# Side-chain requirements for a minibinder against a CheW-like domain

The site considered here, on a CheW-like domain-containing protein from Nitrospirota, poses a problem of mixed chemistry. Its strands and loops present aliphatic side chains and prolines alongside charged residues and exposed peptide groups. A helical binder must cover the nonpolar surface while compensating any polar group that it deprives of water.

The target sequence is: MLTEGEEIGRGEDRREMDVEAPEDQKNRRVATADRRHENNRQYATFFLDTHYLGVEVENVQEVFTAKAMTPVPLSDPMIAGLINLRGHIIMTIDLRRRLGFDDRPPEDEVMSIVVRTSDGPVNLLVDRIGDVIEVRPDLFESSPPTLESRLKASIDGVYKLEDSLLLALNTELASEVI

The starting 73-residue minibinder is: MSKKKEMYQEPLFKFFKILRKFPGKDPEELIKPLLEFIKEFKEENKGDPDAEEVIELLEEIIEIIIPLWNEDQ

Backbone model:
Amino acid sequence: MLTEGEEIGRGEDRREMDVEAPEDQKNRRVATADRRHENNRQYATFFLDTHYLGVEVENVQEVFTAKAMTPVPLSDPMIAGLINLRGHIIMTIDLRRRLGFDDRPPEDEVMSIVVRTSDGPVNLLVDRIGDVIEVRPDLFESSPPTLESRLKASIDGVYKLEDSLLLALNTELASEVI
Amino acid sequence: MSKKKEMYQEPLFKFFKILRKFPGKDPEELIKPLLEFIKEFKEENKGDPDAEEVIELLEEIIEIIIPLWNEDQ
């Protein structure tokens, strides 16, 4: 279940409150095998500061509490380092830095989401893990013009949910660290 | 971004792209394509002192990867 409350921040100014799927959101399951469900997408969701983002579940390889990383000398600060994950040397990207957010407080716990890309897996550092959710394609919209340019450049668009705005991260673009 | 970081940006990107595509089977198989990249970069940039600094950085990164690979015990 998608967690709510403080985890759903200020994205768009629509519905800032998070609620579990209430009874009035009860979909049209009764109507038949709704073809809308055949095209629905599943997102693994997470938070960066007050923003609610997601990547398609099919691209997620692992989720875990972030591990110590081996630094890379003279690399861009958005490259947090390298990890060895079951024999694979994986580059770690600090998504806050990649997308133009301020650094998180140093005492905060950090989560890792390892995602597949066309150039191999990459480890993304995020603030918190959200629920896996299913979204209807007809809720998808182009990025709001008020999003900051680095963030807007790395998302495919947004899903307007009942109480929040889900930013669909483009993992290929986000993993381009130049 | 500092001028020095800009000088490293594209070669580092290409180097990490090779690293990311490595299937993770044999450390020698990981190191070989990285060394080939450095060799080609050196030949393409012969005589450029800025390129020599980039080469030293890439070689240092290889030295970091080798022990990290062995941590999987």

All structures and binding outcomes described here are computational predictions, and none has been measured experimentally.

The binder engages mainly through helices 1 and 3. Its Phe16, Leu19 and Leu68 meet a nonpolar surface that includes target Val72, Leu82, Ile89 and Met91, while its Lys17 and Lys21 pair with target Asp119. Each mutant is compared with the template, meaning the best design up to that point.

1. With alanine in place of Phe13 and leucine in place of Phe16, the mutant is predicted to bind more tightly than the template. Both positions lie in helix 1. Ala13 still touches target Ile178, and Leu16 keeps target Val72 and Met91 while giving up Ile79. Smaller nonpolar side chains may let the helix settle more comfortably, although neither mutation can be credited separately. The mutant becomes the template.

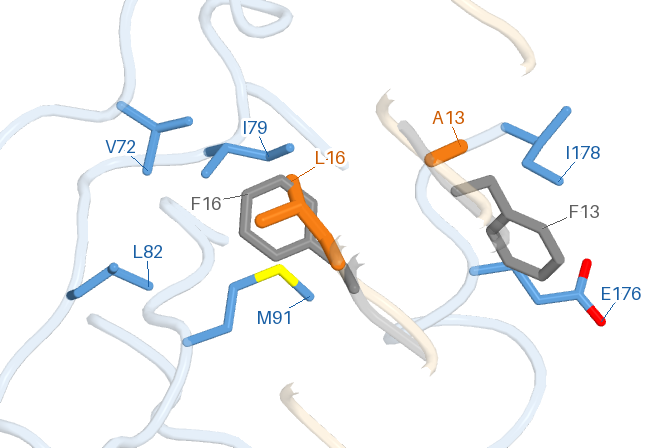
Leucine in place of Phe16 and alanine in place of Phe13, with old side chains gray, new ones orange and target residues, including Val72, Met91 and Ile178, blue. Dashes in these pictures mark polar contacts in a single prediction; only those that persist from model to model count as bonds in the text.

2. Arginine in place of Gln9 leaves predicted target engagement comparable to that of the template. The glutamine, in helix 1, has no persistent partner at this stage, whereas arginine forms a salt bridge with target Asp76, rests against target Ile178 and hydrogen-bonds to its backbone. The cost of ordering and desolvating a long charged side chain may cancel these gains. The template is unchanged.

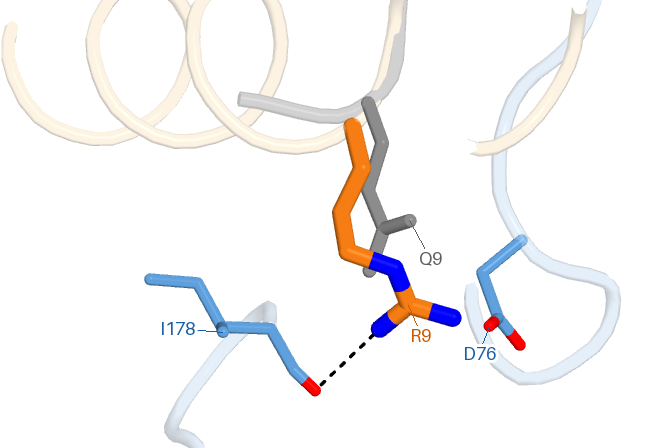
Arginine in place of Gln9, beside target Asp76 and Ile178.

3. Should leucine be adopted in place of Phe15, the target is expected to be held more tightly. Neither residue makes lasting contact with the target from this helix 1 position, so the effect is presumably indirect, perhaps through the binder's internal packing. Binder Tyr8 gains packing and a hydrogen bond at target Pro73, and binder Gln9 bonds to the backbone of target Leu74. Some contacts lapse, including those of binder Leu30 with target Ile89 and binder Leu57 with target Pro73. Leu15 is carried forward.

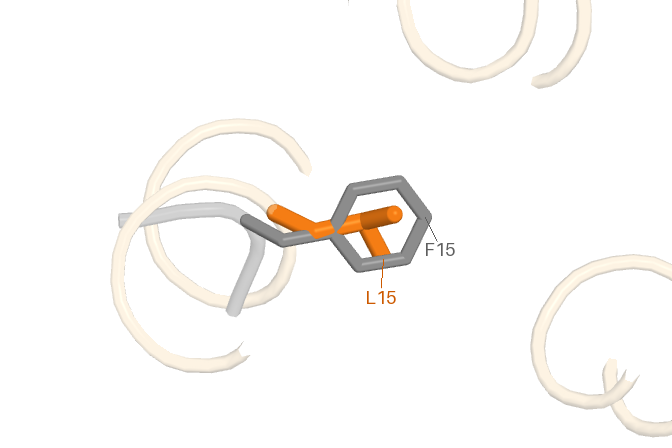
Leucine in place of Phe15, with no target residue near enough to be drawn.

4. Methionine in place of Arg20, aspartate in place of Gly24, asparagine in place of Asp48 and phenylalanine in place of Trp69 are together computed to be neutral for binding. In helix 1, Met20 forfeits arginine's hydrogen bonds to target Thr117 and Ser175 but adds packing against target Val122. Asp24, in a loop, leans on target His88, and Phe69, in helix 3, trades a backbone bond to target Asn84 for contact with target Ile89. Position 48 stays out of the interface. New packing may offset the lost polar bonds, and the template is retained.

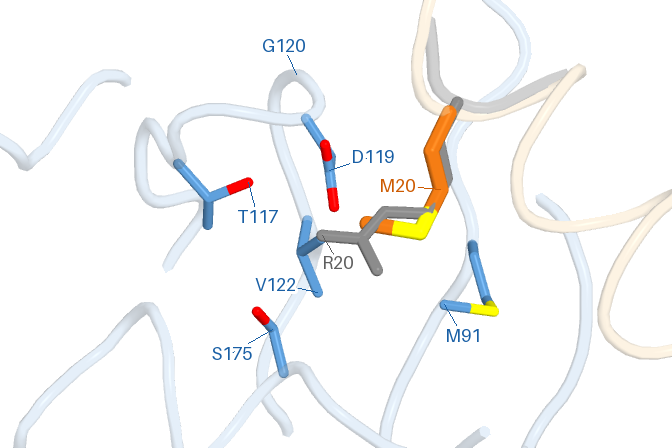
Methionine in place of Arg20, among target residues including Met91, Thr117, Asp119, Val122 and Ser175.

5. Methionine in place of Leu19 and alanine in place of Leu57 are expected to lower affinity. Their partners do not change: position 19 in helix 1 still meets target Leu82 and Ile89, and position 57 in helix 3 still meets target Leu74. The contacts therefore do not explain the loss, though a more flexible methionine or a shorter alanine could cover these surfaces less well. Neither is kept.

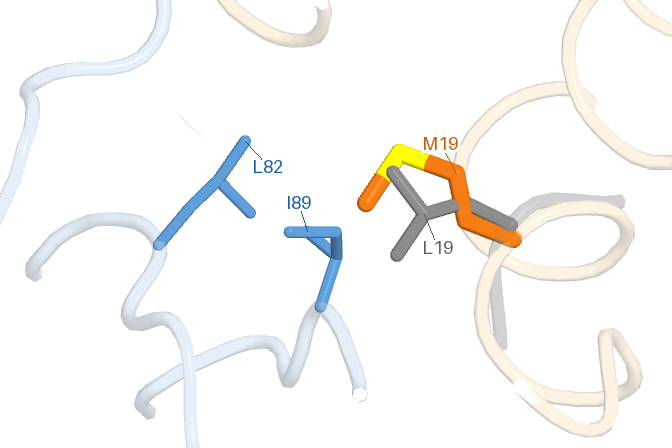
Methionine in place of Leu19, beside target Leu82 and Ile89.

6. The mutant with serine in place of both Ala13 and Lys21, leucine in place of Lys25 and proline in place of Glu60 is predicted to bind far less tightly. No reliable complex emerges, so only the old contacts offer guidance. Lys21 pairs with target Asp119, and the loop residue Lys25 hydrogen-bonds to the backbone of target Arg86, interactions their replacements are ill equipped to reproduce. Proline may also distort helix 3 where Glu60 meets target Pro73. The mutant is discarded.

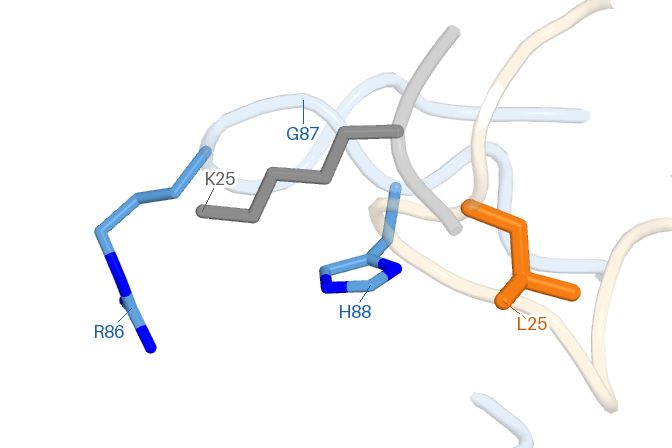
Leucine in place of Lys25, laid onto the template's pose near target Arg86, Gly87 and His88.

7. Arginine in place of both Tyr8 and Lys21, lysine in place of Leu12 and alanine in place of Pro23 greatly reduce predicted engagement. The binder's placement becomes uncertain. In the template, Tyr8 covers target Pro73 and Leu74, and Leu12 covers target Val72 and Ser75. Setting positive charges from helix 1 against this largely nonpolar loop is a plausible cause, although the mutations are not tested separately. The template stands.

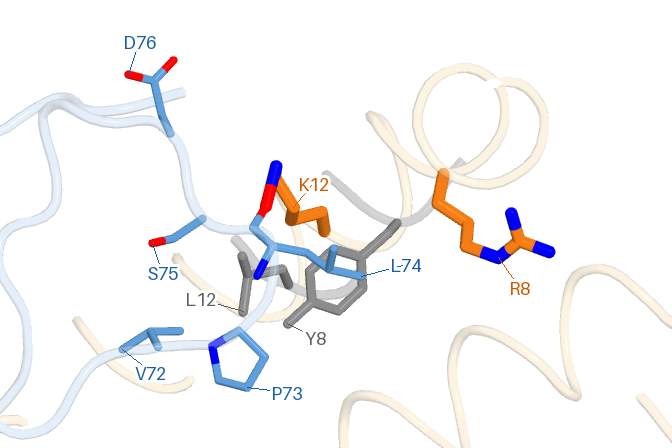
Lysine in place of Leu12 and arginine in place of Tyr8, with target Val72 through Asp76.

8. Should tryptophan be adopted in place of Leu19 and aspartate in place of Gly24, the modelled hold on the target becomes far weaker. Trp19 touches target Ile89 and hydrogen-bonds to its backbone but loses target Leu82, while Asp24 bonds to target His88. Because Asp24 was tolerated in mutant 4, albeit in different company, suspicion falls on an indole too bulky for the space leucine occupies. Both mutations are dropped.

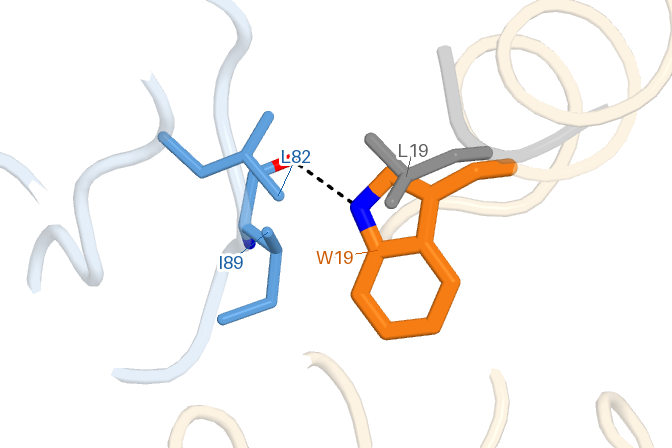
Tryptophan in place of Leu19, beside target Leu82 and Ile89.

9. Asparagine in place of Tyr8, glutamate in place of Lys17, arginine in place of Lys21 and aspartate in place of Glu60 amount to a large predicted loss for binding. The mutant has no dependable bound structure. Glu17 puts a negative charge where lysine paired with target Asp119, which could turn attraction into repulsion. The shorter Asn8 and Asp60 would also offer less surface to target Pro73. None is retained.

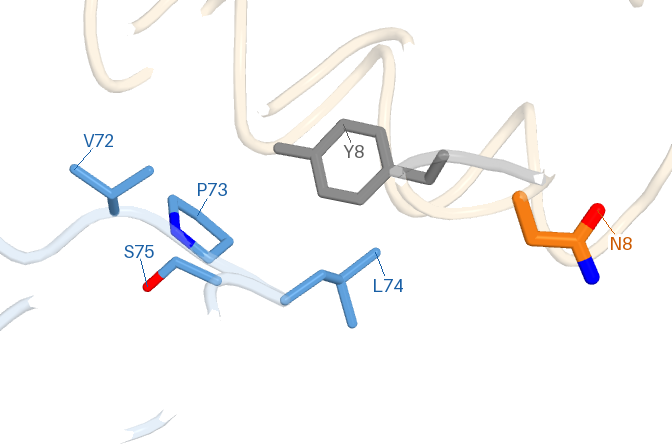
Asparagine in place of Tyr8, with target Val72, Pro73, Leu74 and Ser75.

10. Arginine in place of Gln9, now on the template containing Leu15, is expected to lower affinity. Here glutamine has a hydrogen bond to lose, to the backbone of target Leu74. Arginine instead rests on target Ile178 without the salt bridge seen in mutant 2, and binder Tyr8 and Glu60 both release target Pro73. New packing by binder Leu57 and Ile61 apparently does not compensate. The effect of a mutation thus depends on its background, and this mutant is set aside.

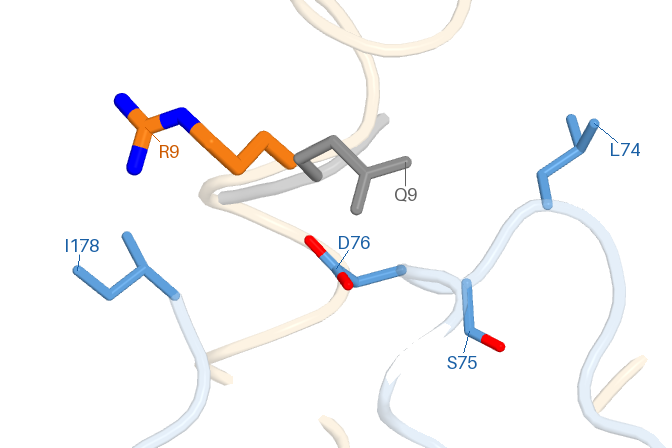
Arginine in place of Gln9, with target Leu74, Ser75, Asp76 and Ile178.

11. With arginine in place of both Lys4 and Lys5, the mutant is predicted to bind about as well as the template. Position 4 remains without a stable partner, and position 5 goes from grazing target Leu74 to resting against it. These exchanges preserve charge near the start of helix 1, probably too far out on the rim to matter. The lysines stay.

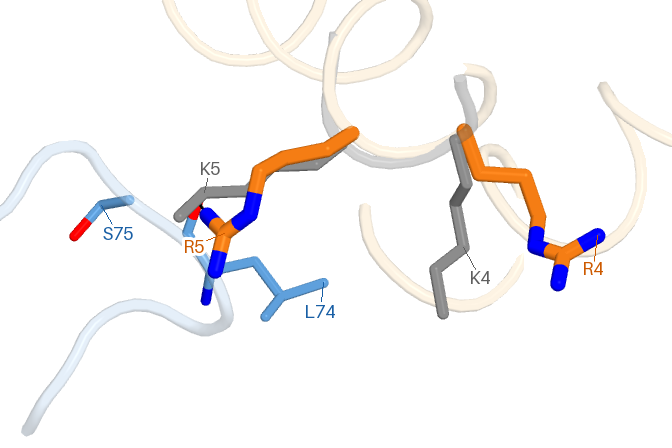
Arginine in place of Lys4 and Lys5, near target Leu74 and Ser75.

12. Tryptophan in place of Tyr8 sharply reduces computed engagement. The new ring keeps target Leu74 but neither covers target Pro73 nor bonds to its backbone. Binder Gln9 also loses its bond to target Leu74, and binder Leu12 leaves target Val72. These changes may not account for so large an effect, but the single mutation suggests that the larger indole fits poorly against this loop. Tyr8 is retained.

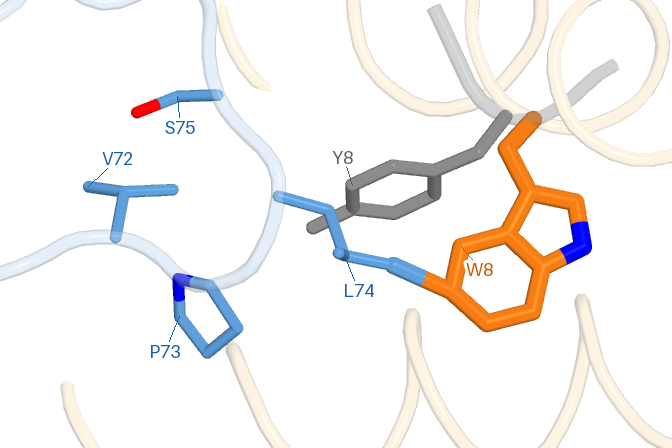
Tryptophan in place of Tyr8, with target Val72, Pro73, Leu74 and Ser75.

13. Should the binder take lysine in place of both Leu12 and Glu71, phenylalanine in place of Leu16 and histidine in place of Leu19, the target is expected to be held far more weakly. No trustworthy arrangement is found. The template's leucines meet target Val72, Met91, Leu82 and Ile89, and adding charge, bulk and polarity probably spoils this face of helix 1. Glu71 bonds to target Asn84 through its backbone, which lysine could in principle also do. The template is unchanged.

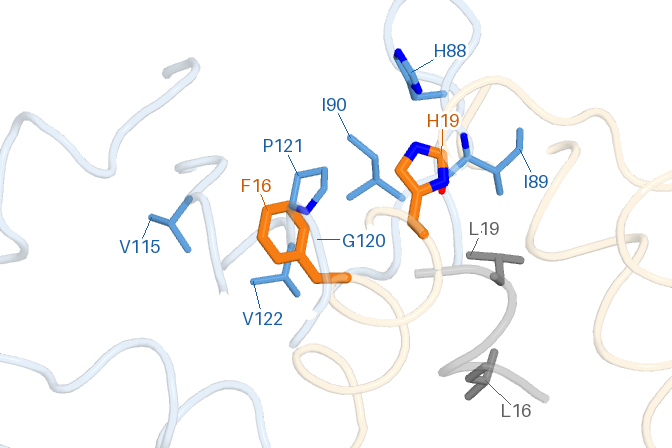
Phenylalanine in place of Leu16 and histidine in place of Leu19, laid onto the template's pose near target residues including His88, Ile89, Pro121 and Val122.

14. Arginine in place of both Gln9 and Lys21, threonine in place of Pro23 and phenylalanine in place of Trp69 are together a predicted gain for binding. Arg21 preserves the salt bridge to target Asp119, and Phe69 adds contact with target Ile89 while keeping the backbone bond to target Asn84. Where Pro23 only brushed target His88, the backbones of binder Thr23 and Gly24 now hydrogen-bond to it, perhaps because removing proline frees the loop. Arg9 has no settled partner. The contacts lost in mutant 12 are lost here too, so they appear dispensable in this setting. No mutation can be singled out, and all four enter the template.

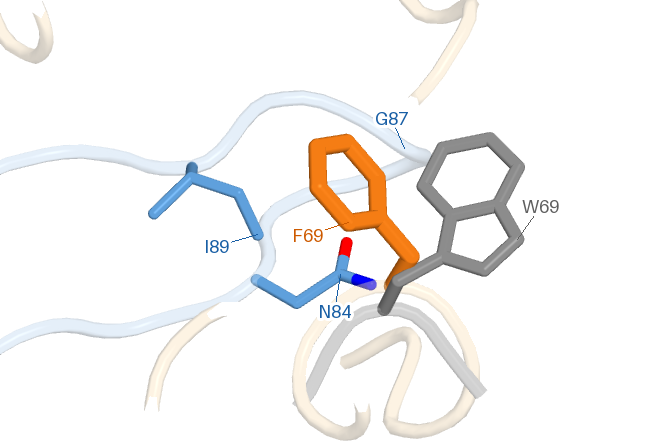
Phenylalanine in place of Trp69, with target Asn84, Gly87 and Ile89.

15. Tyrosine in place of Leu57 and isoleucine in place of Phe69 are expected to lower affinity. Both helix 3 positions keep their partners, and Tyr57 even adds a hydrogen bond to the backbone of target Pro73. Elsewhere, however, binder Thr23 loses its bond to target His88, and binder Arg20 and Lys25 lose packing against target Ser175 and Gly87, respectively. The altered shapes may shift the binder at the expense of those contacts. Neither mutation is kept.

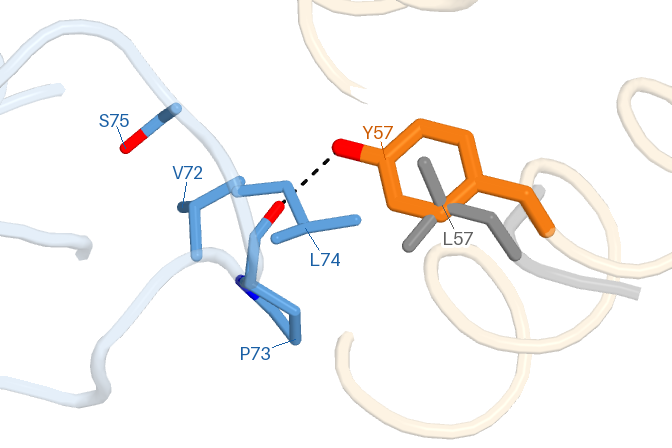
Tyrosine in place of Leu57, with target Val72, Pro73, Leu74 and Ser75.

The best design overall is mutant 14, which has a confidently modelled interface and is predicted to bind far better than the starting design. It differs from the start by Arg9, Ala13, Leu15, Leu16, Arg21, Thr23 and Phe69.

Its sequence is: MSKKKEMYREPLAKLLKILRRFTGKDPEELIKPLLEFIKEFKEENKGDPDAEEVIELLEEIIEIIIPLFNEDQ

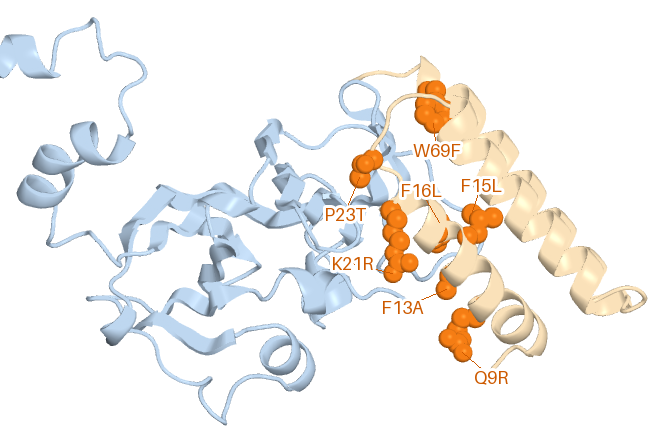
The final complex, with the target pale blue, the binder pale orange and side chains that differ from the start as orange spheres.

For this target, the predictions favor a nonpolar binder face of moderate bulk. Leucines at 12, 16 and 19, with alanine at 13 and leucine at 15 away from the interface, suit helix 1. Binder Tyr8, Leu57, Ile61 and Ile64 cover the target loop from Val72 to Leu74, while binder Leu19, Leu68 and Phe69 gather around target Ile89. Beside this core, they favor basic side chains at 17 and 21 for target Asp119, and binder backbone groups placed to bond with target Asn84 and His88. Arg20 supplies hydrogen bonds to target Thr117 and Ser175, although methionine is tolerated there in one combination.

The predictions disfavor tryptophan at 8 and, on the less direct evidence of combined mutations, charge at 8 or 12, replacement of Leu19 or Leu57, an acid at 17 and proline at 60. An added hydrogen bond or salt bridge does not by itself ensure better predicted binding, and appears to matter less than side chains that fit the space available.